# Designing a minibinder against a mosquito galectin

The target is a galectin from Culicidae, possibly a single domain of it.

Target sequence: MSKRPFTAQLPRTPEYGDEILIRGKLKSDARNFSVNFCLPRPAQVPDGQSPPHIAYHFRTIFHDDGSSAVIHNWKNSVWQAETVEENYWMVDRNEKFTLIFRFHEEVFKVFAEDTQHTPDYEFGHQLPVEAITLIELWDDIEYVEEIAFKYRNADR

Starting binder: MKLEYILLNPEDFADMPLEELFEAFRINDYSDIEIKYLFDEDGNPAIIVYFPIEEDDETYYIRFIFDDNGDFELFVYDENGNLIYSYEKKR

Folding the sequences together gives this model.
Amino acid sequence: MSKRPFTAQLPRTPEYGDEILIRGKLKSDARNFSVNFCLPRPAQVPDGQSPPHIAYHFRTIFHDDGSSAVIHNWKNSVWQAETVEENYWMVDRNEKFTLIFRFHEEVFKVFAEDTQHTPDYEFGHQLPVEAITLIELWDDIEYVEEIAFKYRNADR
Amino acid sequence: MKLEYILLNPEDFADMPLEELFEAFRINDYSDIEIKYLFDEDGNPAIIVYFPIEEDDETYYIRFIFDDNGDFELFVYDENGNLIYSYEKKR
């Protein structure tokens, strides 16, 4: 069986304040997990491949020595310069997770579990947010329970 | 959109893209809708869209379910949550 991502098309053009909520579980021995916010694929790119334009790549890695990290990147035909940070969000791969991404004017804001605290991570916009059409979840996922679209109130 | 039209023509929605669906129901404020992907044990997605409509001072709730096989379900509830109509199309 070829490995394929879990995918969700955005129901509308992203607006600031909108959130993407992901609930799922990584494999207990997961080594990699990635979330991609993708722009539309060019017609010449096969459907089985990730789009060449990724506005935000949020990757969590786990090493054999027990260490882990979060890597932020974006892709404009090729991967750009990574930003590496400490993994604060995925402390126990045996537990279900909730991960929330908020589209903010200046950055993506990332929250573990709920939004009742300051963001765990932020990433500056490199590609137009309004061009994002697809969310992909890749790598060592046991299951995805849901990907939900939470919208800002009309007065935001 | 009139509730009567929905009840008489449920199949018109079965192949409708979400963007077209939102336009047909004139949905401009997404705060009243629930949109999510659910995944089965094999990773197959189903898209659930659930939202209210108003007609003659009554509120009804519409639920659409579109799955990866092209199967389609439509449910209509009254304001008390009672199911008053359902429709299913299998491919």

Every structure here, and every gain, loss or tie, is computed rather than measured.

## Mutant 1

Are the binder mutations D to S at position 32 and L to K at position 38 expected to enhance or reduce affinity?

Prediction: Enhance it. This mutant becomes the incumbent, the best design so far and the basis for further mutations.

On the binder's first strand, K38 keeps leucine's contact with target E146 and adds a salt bridge to it. Loop position 32 has no steady target contact before or after. The bridge is a tempting explanation, but the two mutations cannot be credited separately.

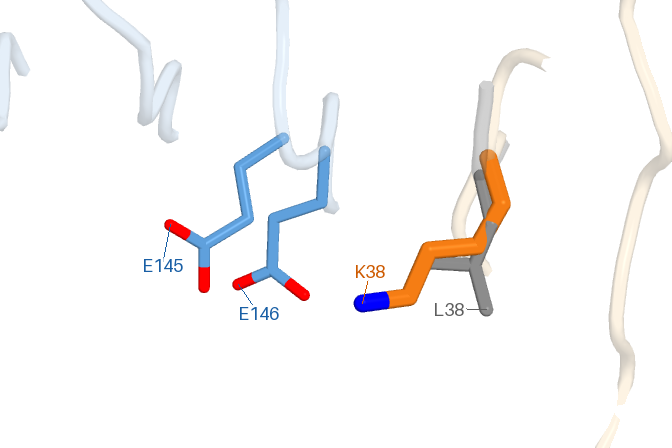
L to K at position 38 near target E145 and E146, with the old side chain gray, the new one orange and target residues blue. Throughout, dashed lines are the polar contacts of just the one model drawn; the description keeps to bonds found in a majority of the models.

## Mutant 2

Should I to V at position 35 be avoided?

Prediction: Not necessarily; it is about neutral. The incumbent stays.

Valine keeps this strand position's backbone hydrogen bond to target F149 and still rests against P11 and F149. Being shorter, it misses target Y151, apparently at little cost.

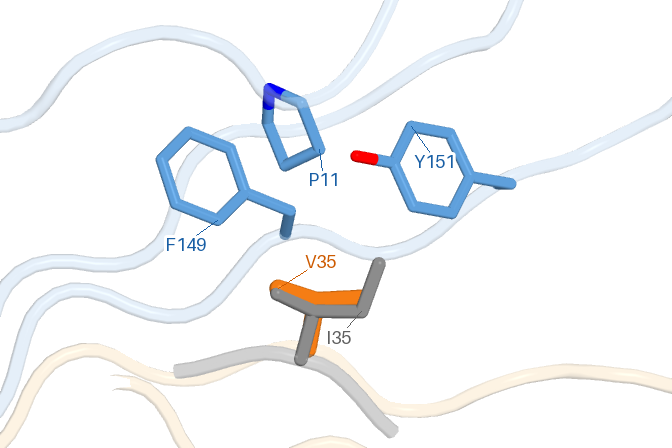
I to V at position 35, with target P11, F149 and Y151.

## Mutant 3

Would you expect Y to K at position 30 to destabilise the complex?

Prediction: Yes, the complex is likely destabilised.

The binder's loop tyrosine lies against target R12 and Y151. Lysine gains a salt bridge to target E15, but leaves Y151 and brings a positive charge close to R12. Lost packing and repulsion probably outweigh the bridge.

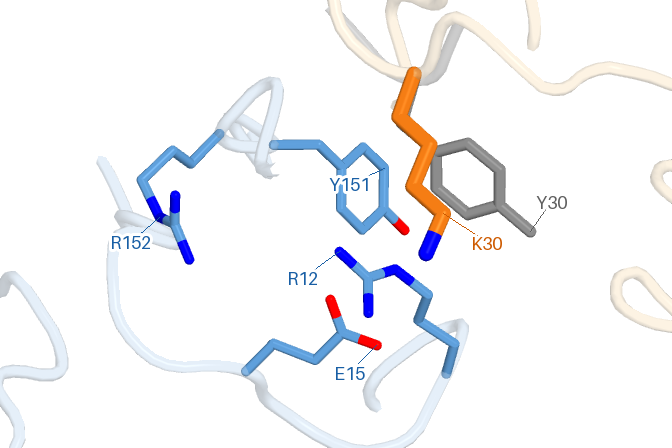
Y to K at position 30, with target R12, E15, Y151 and R152.

## Mutant 4

If K to E at position 38 were adopted, would it be worth keeping?

Prediction: Not especially; computed binding barely changes, and K38 stays.

Glutamate loses the salt bridge and only grazes target E145 and E146. Since reversing the charge is tolerated, the bridge alone seems unlikely to explain mutant 1.

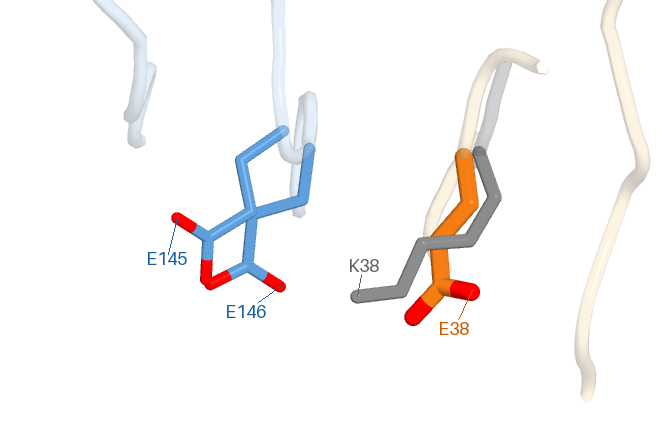
K to E at position 38, with target E145 and E146.

## Mutant 5

Are I to Q at position 35 and K to R at position 38 expected to enhance or reduce affinity?

Prediction: Reduce it.

Binder Q35 keeps the same contacts as valine did, but places a polar amide against target P11 and F149. Binder R38 makes no bridge to E146. Similar contact losses were tolerated separately, so glutamine's polarity is a plausible, unproven cause.

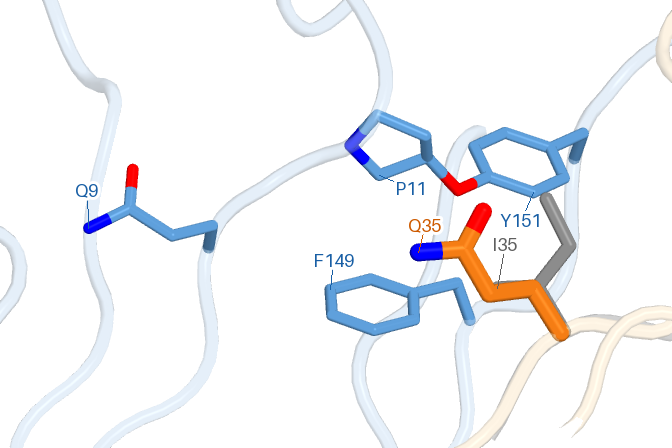
I to Q at position 35, with target Q9, P11, F149 and Y151.

## Mutant 6

Should L to V at position 18 together with K to R at position 36 be avoided?

Prediction: Yes, modelled binding drops.

In the binder's third helix, V18 loses a glancing contact with target P11. On the strand, R36 retains lysine's salt bridge to target E146 but approaches the like-charged target R23. The pose shifts: new backbone hydrogen bonds form, while binder Y30 leaves target R12 and Y151. Either mutation could be responsible.

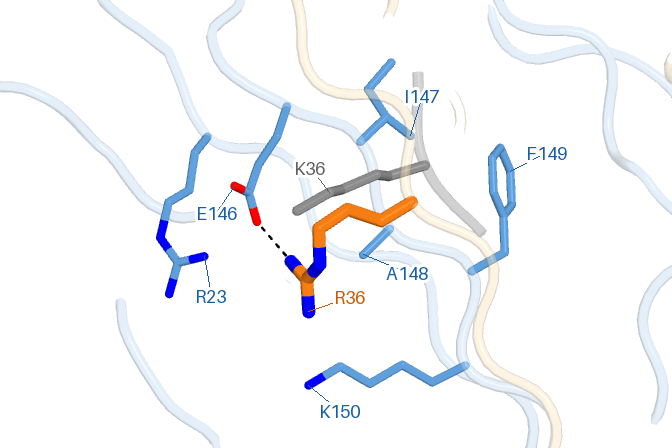
K to R at position 36, with target R23, E146 and A148.

## Mutant 7

Would you expect F to Y at position 22 and F to M at position 39 to destabilise the complex?

Prediction: Yes, likely by a large margin.

In the incumbent, helical F22 touches target P11, and strand residue F39 sits against target F6, V144 and I147. Adding a hydroxyl or removing a ring could disturb these nonpolar contacts, but the mutant cannot be placed reliably on the target, so the cause is uncertain.

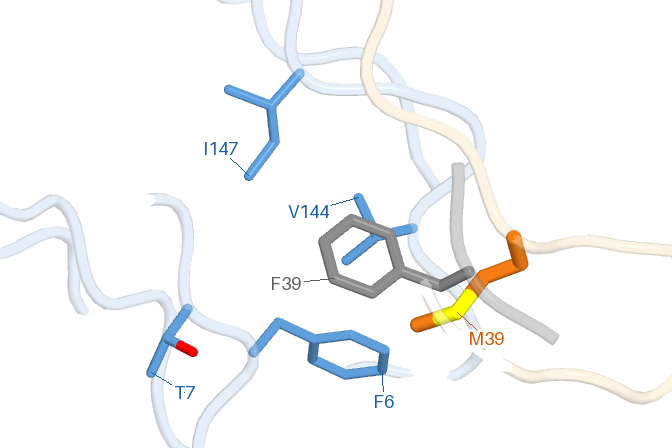
F to M at position 39, laid onto the incumbent's pose, with target F6, T7, V144 and I147.

## Mutant 8

Would Y to F at position 37 be worth keeping?

Prediction: No, computed binding declines.

Removing the hydroxyl from this strand residue removes its hydrogen bond to the backbone of target Q9. The ring touches target A8 and Q9 but no longer F149. Either loss may matter.

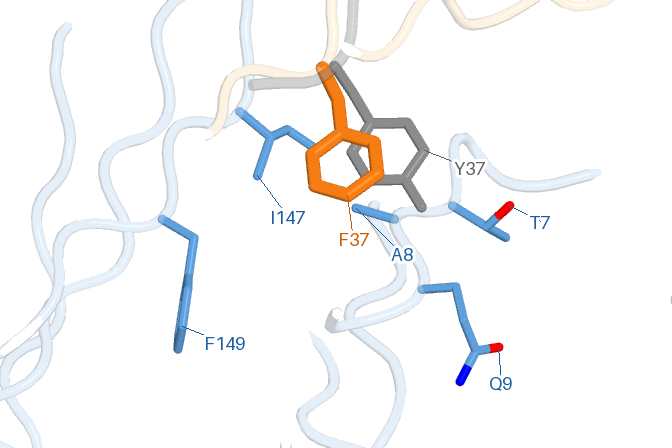
Y to F at position 37, with target A8, Q9, I147 and F149.

## Mutant 9

Is Y to W at position 37 expected to enhance or reduce affinity?

Prediction: Enhance it. This becomes the incumbent.

Tryptophan also lacks the bond to target Q9, but spreads across A8, L10, P11, I147, A148 and F149, keeping the backbone hydrogen bond to I147. Its larger ring system probably more than compensates by covering nonpolar surface. Binder I33 also gains contact with target Y151.

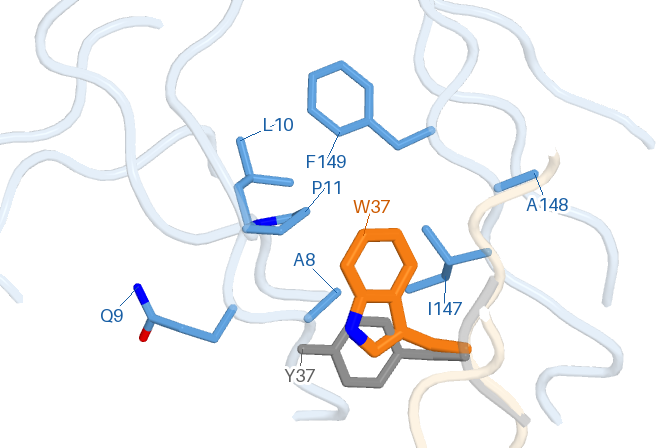
Y to W at position 37, with target A8 through P11 and I147 through F149.

## Mutant 10

Should I to V at position 35 together with K to R at position 36 be avoided?

Prediction: Yes, modelled binding drops sharply.

Binder V35 keeps its backbone hydrogen bond but now loses its packing against target P11, F149 and Y151. Binder R36 still bridges to E146, while Y30 leaves target Y151. A valine tolerated in one setting need not pack the same way in another.

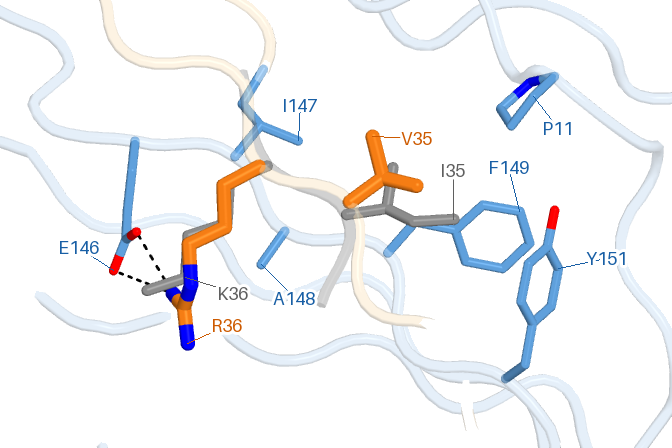
I to V at position 35 and K to R at position 36, with target P11, E146, F149 and Y151.

## Mutant 11

Would you expect K to R at position 36 alone to destabilise the complex?

Prediction: Yes, likely severely.

Arginine preserves the bridge to target E146 but comes near the positive target K150. Despite some new contacts elsewhere, binder Y30 and I35 lose target Y151, and W37 loses target L10. The bulkier cation seems to unsettle neighbouring packing, and could by itself account for mutant 10.

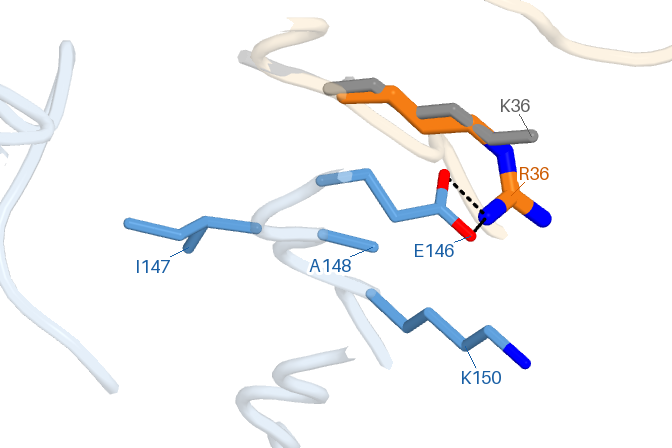
K to R at position 36, with target E146, A148 and K150.

## Mutant 12

If I to F at position 33 and F to Y at position 39 were adopted, would they be worth keeping?

Prediction: No, computed binding declines.

Binder loop residue F33 reaches target F149 as well as Y151, and Y39 hydrogen-bonds to the backbone of target T7. However, binder Y30 loses Y151 and K36 loses target E146. These losses may outweigh the local gains.

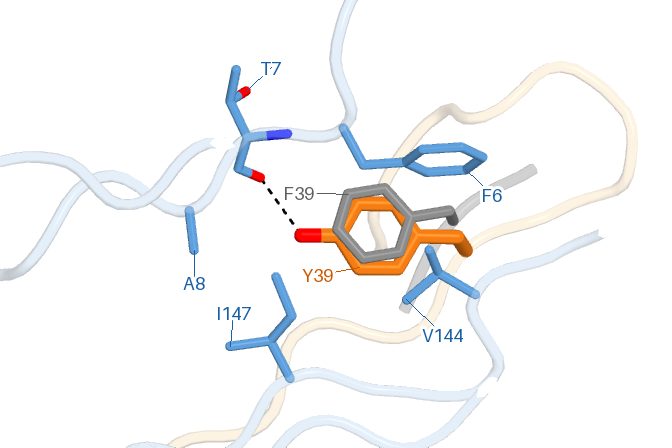
F to Y at position 39, with target F6, T7, V144 and I147.

## Mutant 13

Are Y to L at position 30 and W to F at position 37 expected to enhance or reduce affinity?

Prediction: Reduce it.

Binder L30 holds target Y151 and adds R12, though binder I33 slips off Y151. F37 lies against only target A8 and Q9. Its smaller footprint is the likelier cause, in line with mutant 8, but leucine is not tested alone.

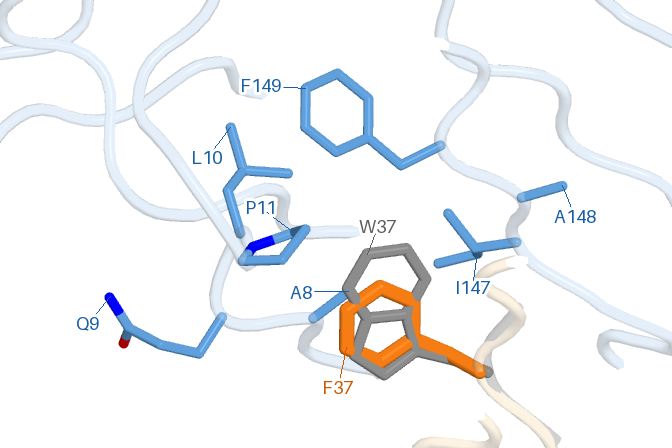
W to F at position 37, with target A8 through P11 and I147 through F149.

## Mutant 14

Should I to F at position 33 alone be avoided?

Prediction: Yes, modelled binding falls steeply.

Phenylalanine still touches target Y151 and adds a backbone hydrogen bond to it. Elsewhere, binder L18 leaves target P11, W37 leaves target L10, and K36 loses its salt bridge. The ring may fit only at the expense of the wider interface.

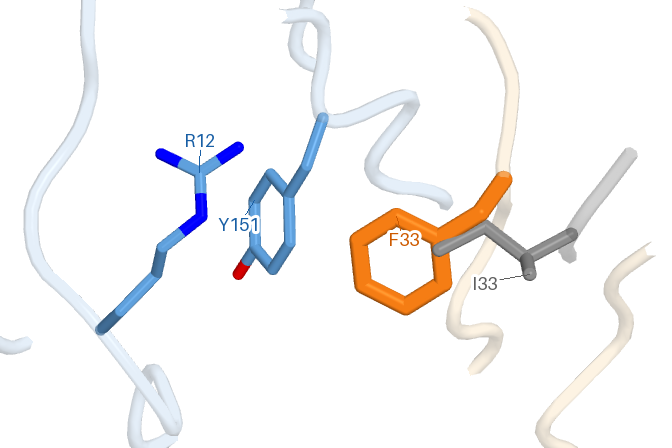
I to F at position 33, with target R12 and Y151.

## Mutant 15

Would you expect L to F at position 18 to destabilise the complex?

Prediction: No, the complex is likely stabilised. This becomes the incumbent.

Both side chains reach from the helix to target P11, but aromatic rings stack well on proline, which may explain the gain. Binder S31 also picks up target N153, while K36 lets go of target A148.

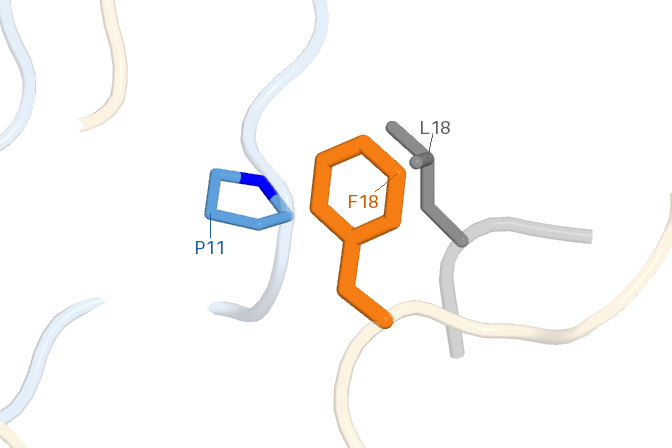
L to F at position 18, with target P11.

## Mutant 16

With binder F18 in place, would I to F at position 33 be worth keeping?

Prediction: No, computed binding declines greatly.

F33 keeps the contact with target Y151, but binder Y30 loses it and S31 loses target N153. Again, the larger residue appears to displace other contacts.

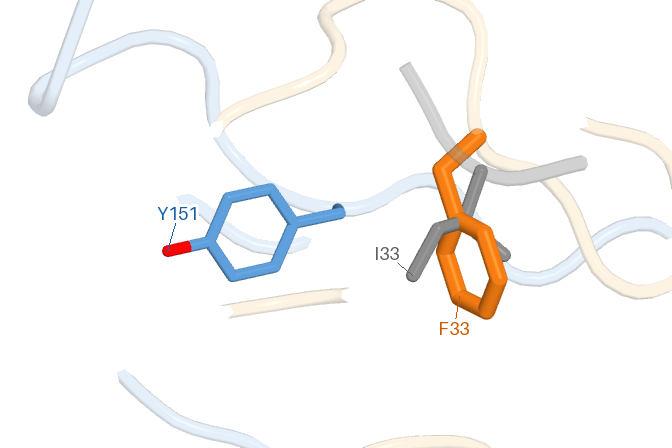
I to F at position 33, with target Y151.

## Mutant 17

Are K to R at position 36 and W to Y at position 37 expected to enhance or reduce affinity?

Prediction: Reduce it greatly.

Binder Y37 regains the hydrogen bond to target Q9 but gives up tryptophan's broad coverage. R36 keeps the bridge to target E146, while binder S31 and F39 lose target N153 and T7, respectively. Earlier single mutations favor lysine and tryptophan, so both changes probably contribute.

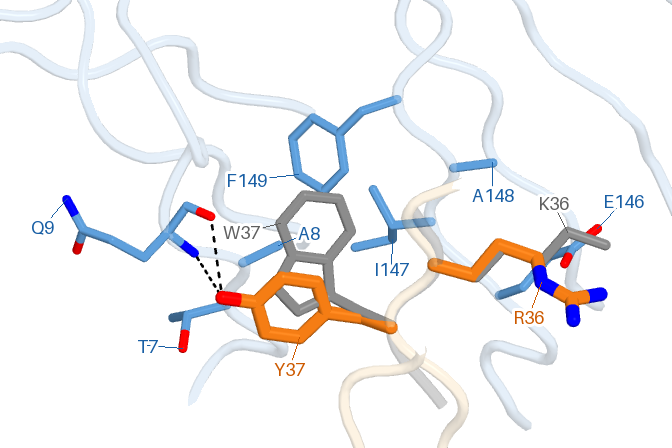
K to R at position 36 and W to Y at position 37, with target A8, Q9, E146 and F149.

## Mutant 18

Should K to I at position 38 together with P to L at position 45 be avoided?

Prediction: Yes, modelled binding drops.

Binder I38 touches target E146 without a salt bridge. On the second strand, L45 loses proline's faint contact with target T7, and binder F39 loses T7 too. A nonpolar residue may suit the acidic neighbour poorly, or replacing proline may alter the strand; the contacts do not settle it.

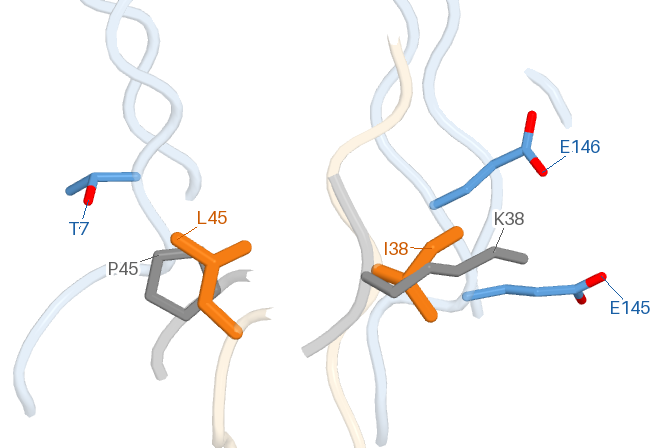
K to I at position 38 and P to L at position 45, with target T7, E145 and E146.

## What this galectin wants from a binder

The best design is mutant 15, which carries F18, S32, W37 and K38. It is predicted to bind far better than the start, with a confidently modelled interface.

Final binder: MKLEYILLNPEDFADMPFEELFEAFRINDYSSIEIKWKFDEDGNPAIIVYFPIEEDDETYYIRFIFDDNGDFELFVYDENGNLIYSYEKKR

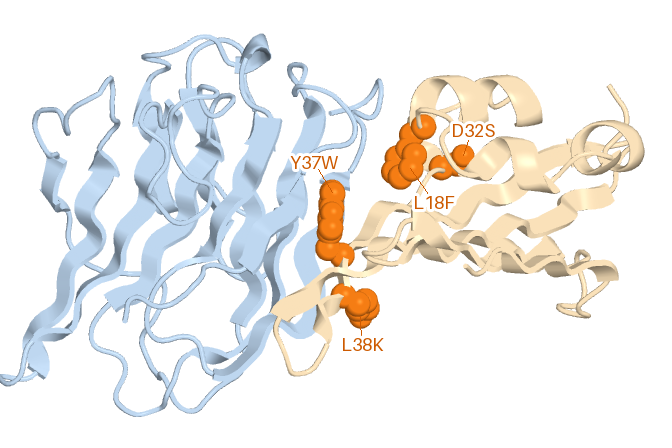
The final complex, with the target pale blue, the binder pale orange and side chains that differ from the start as orange spheres.

The predictions favor a binder strand whose positions 35 and 37 form backbone hydrogen bonds with target F149 and I147. Along it, they favor nonpolar isoleucine at 35, lysine at 36 facing target E146, and broad tryptophan at 37. Position 38 accepts lysine or glutamate. Phenylalanine at 39 covers target F6, V144 and I147, though its replacements appear only in pairs.

Beside the strand, they favor binder F18 on target P11, with binder F22, Y30, I33 and I35 gathered around target Y151.

They argue against arginine at 36, phenylalanine at 33, lysine at 30 and smaller rings at 37. In these models, an extra hydrogen bond or salt bridge seldom makes up for disturbed packing.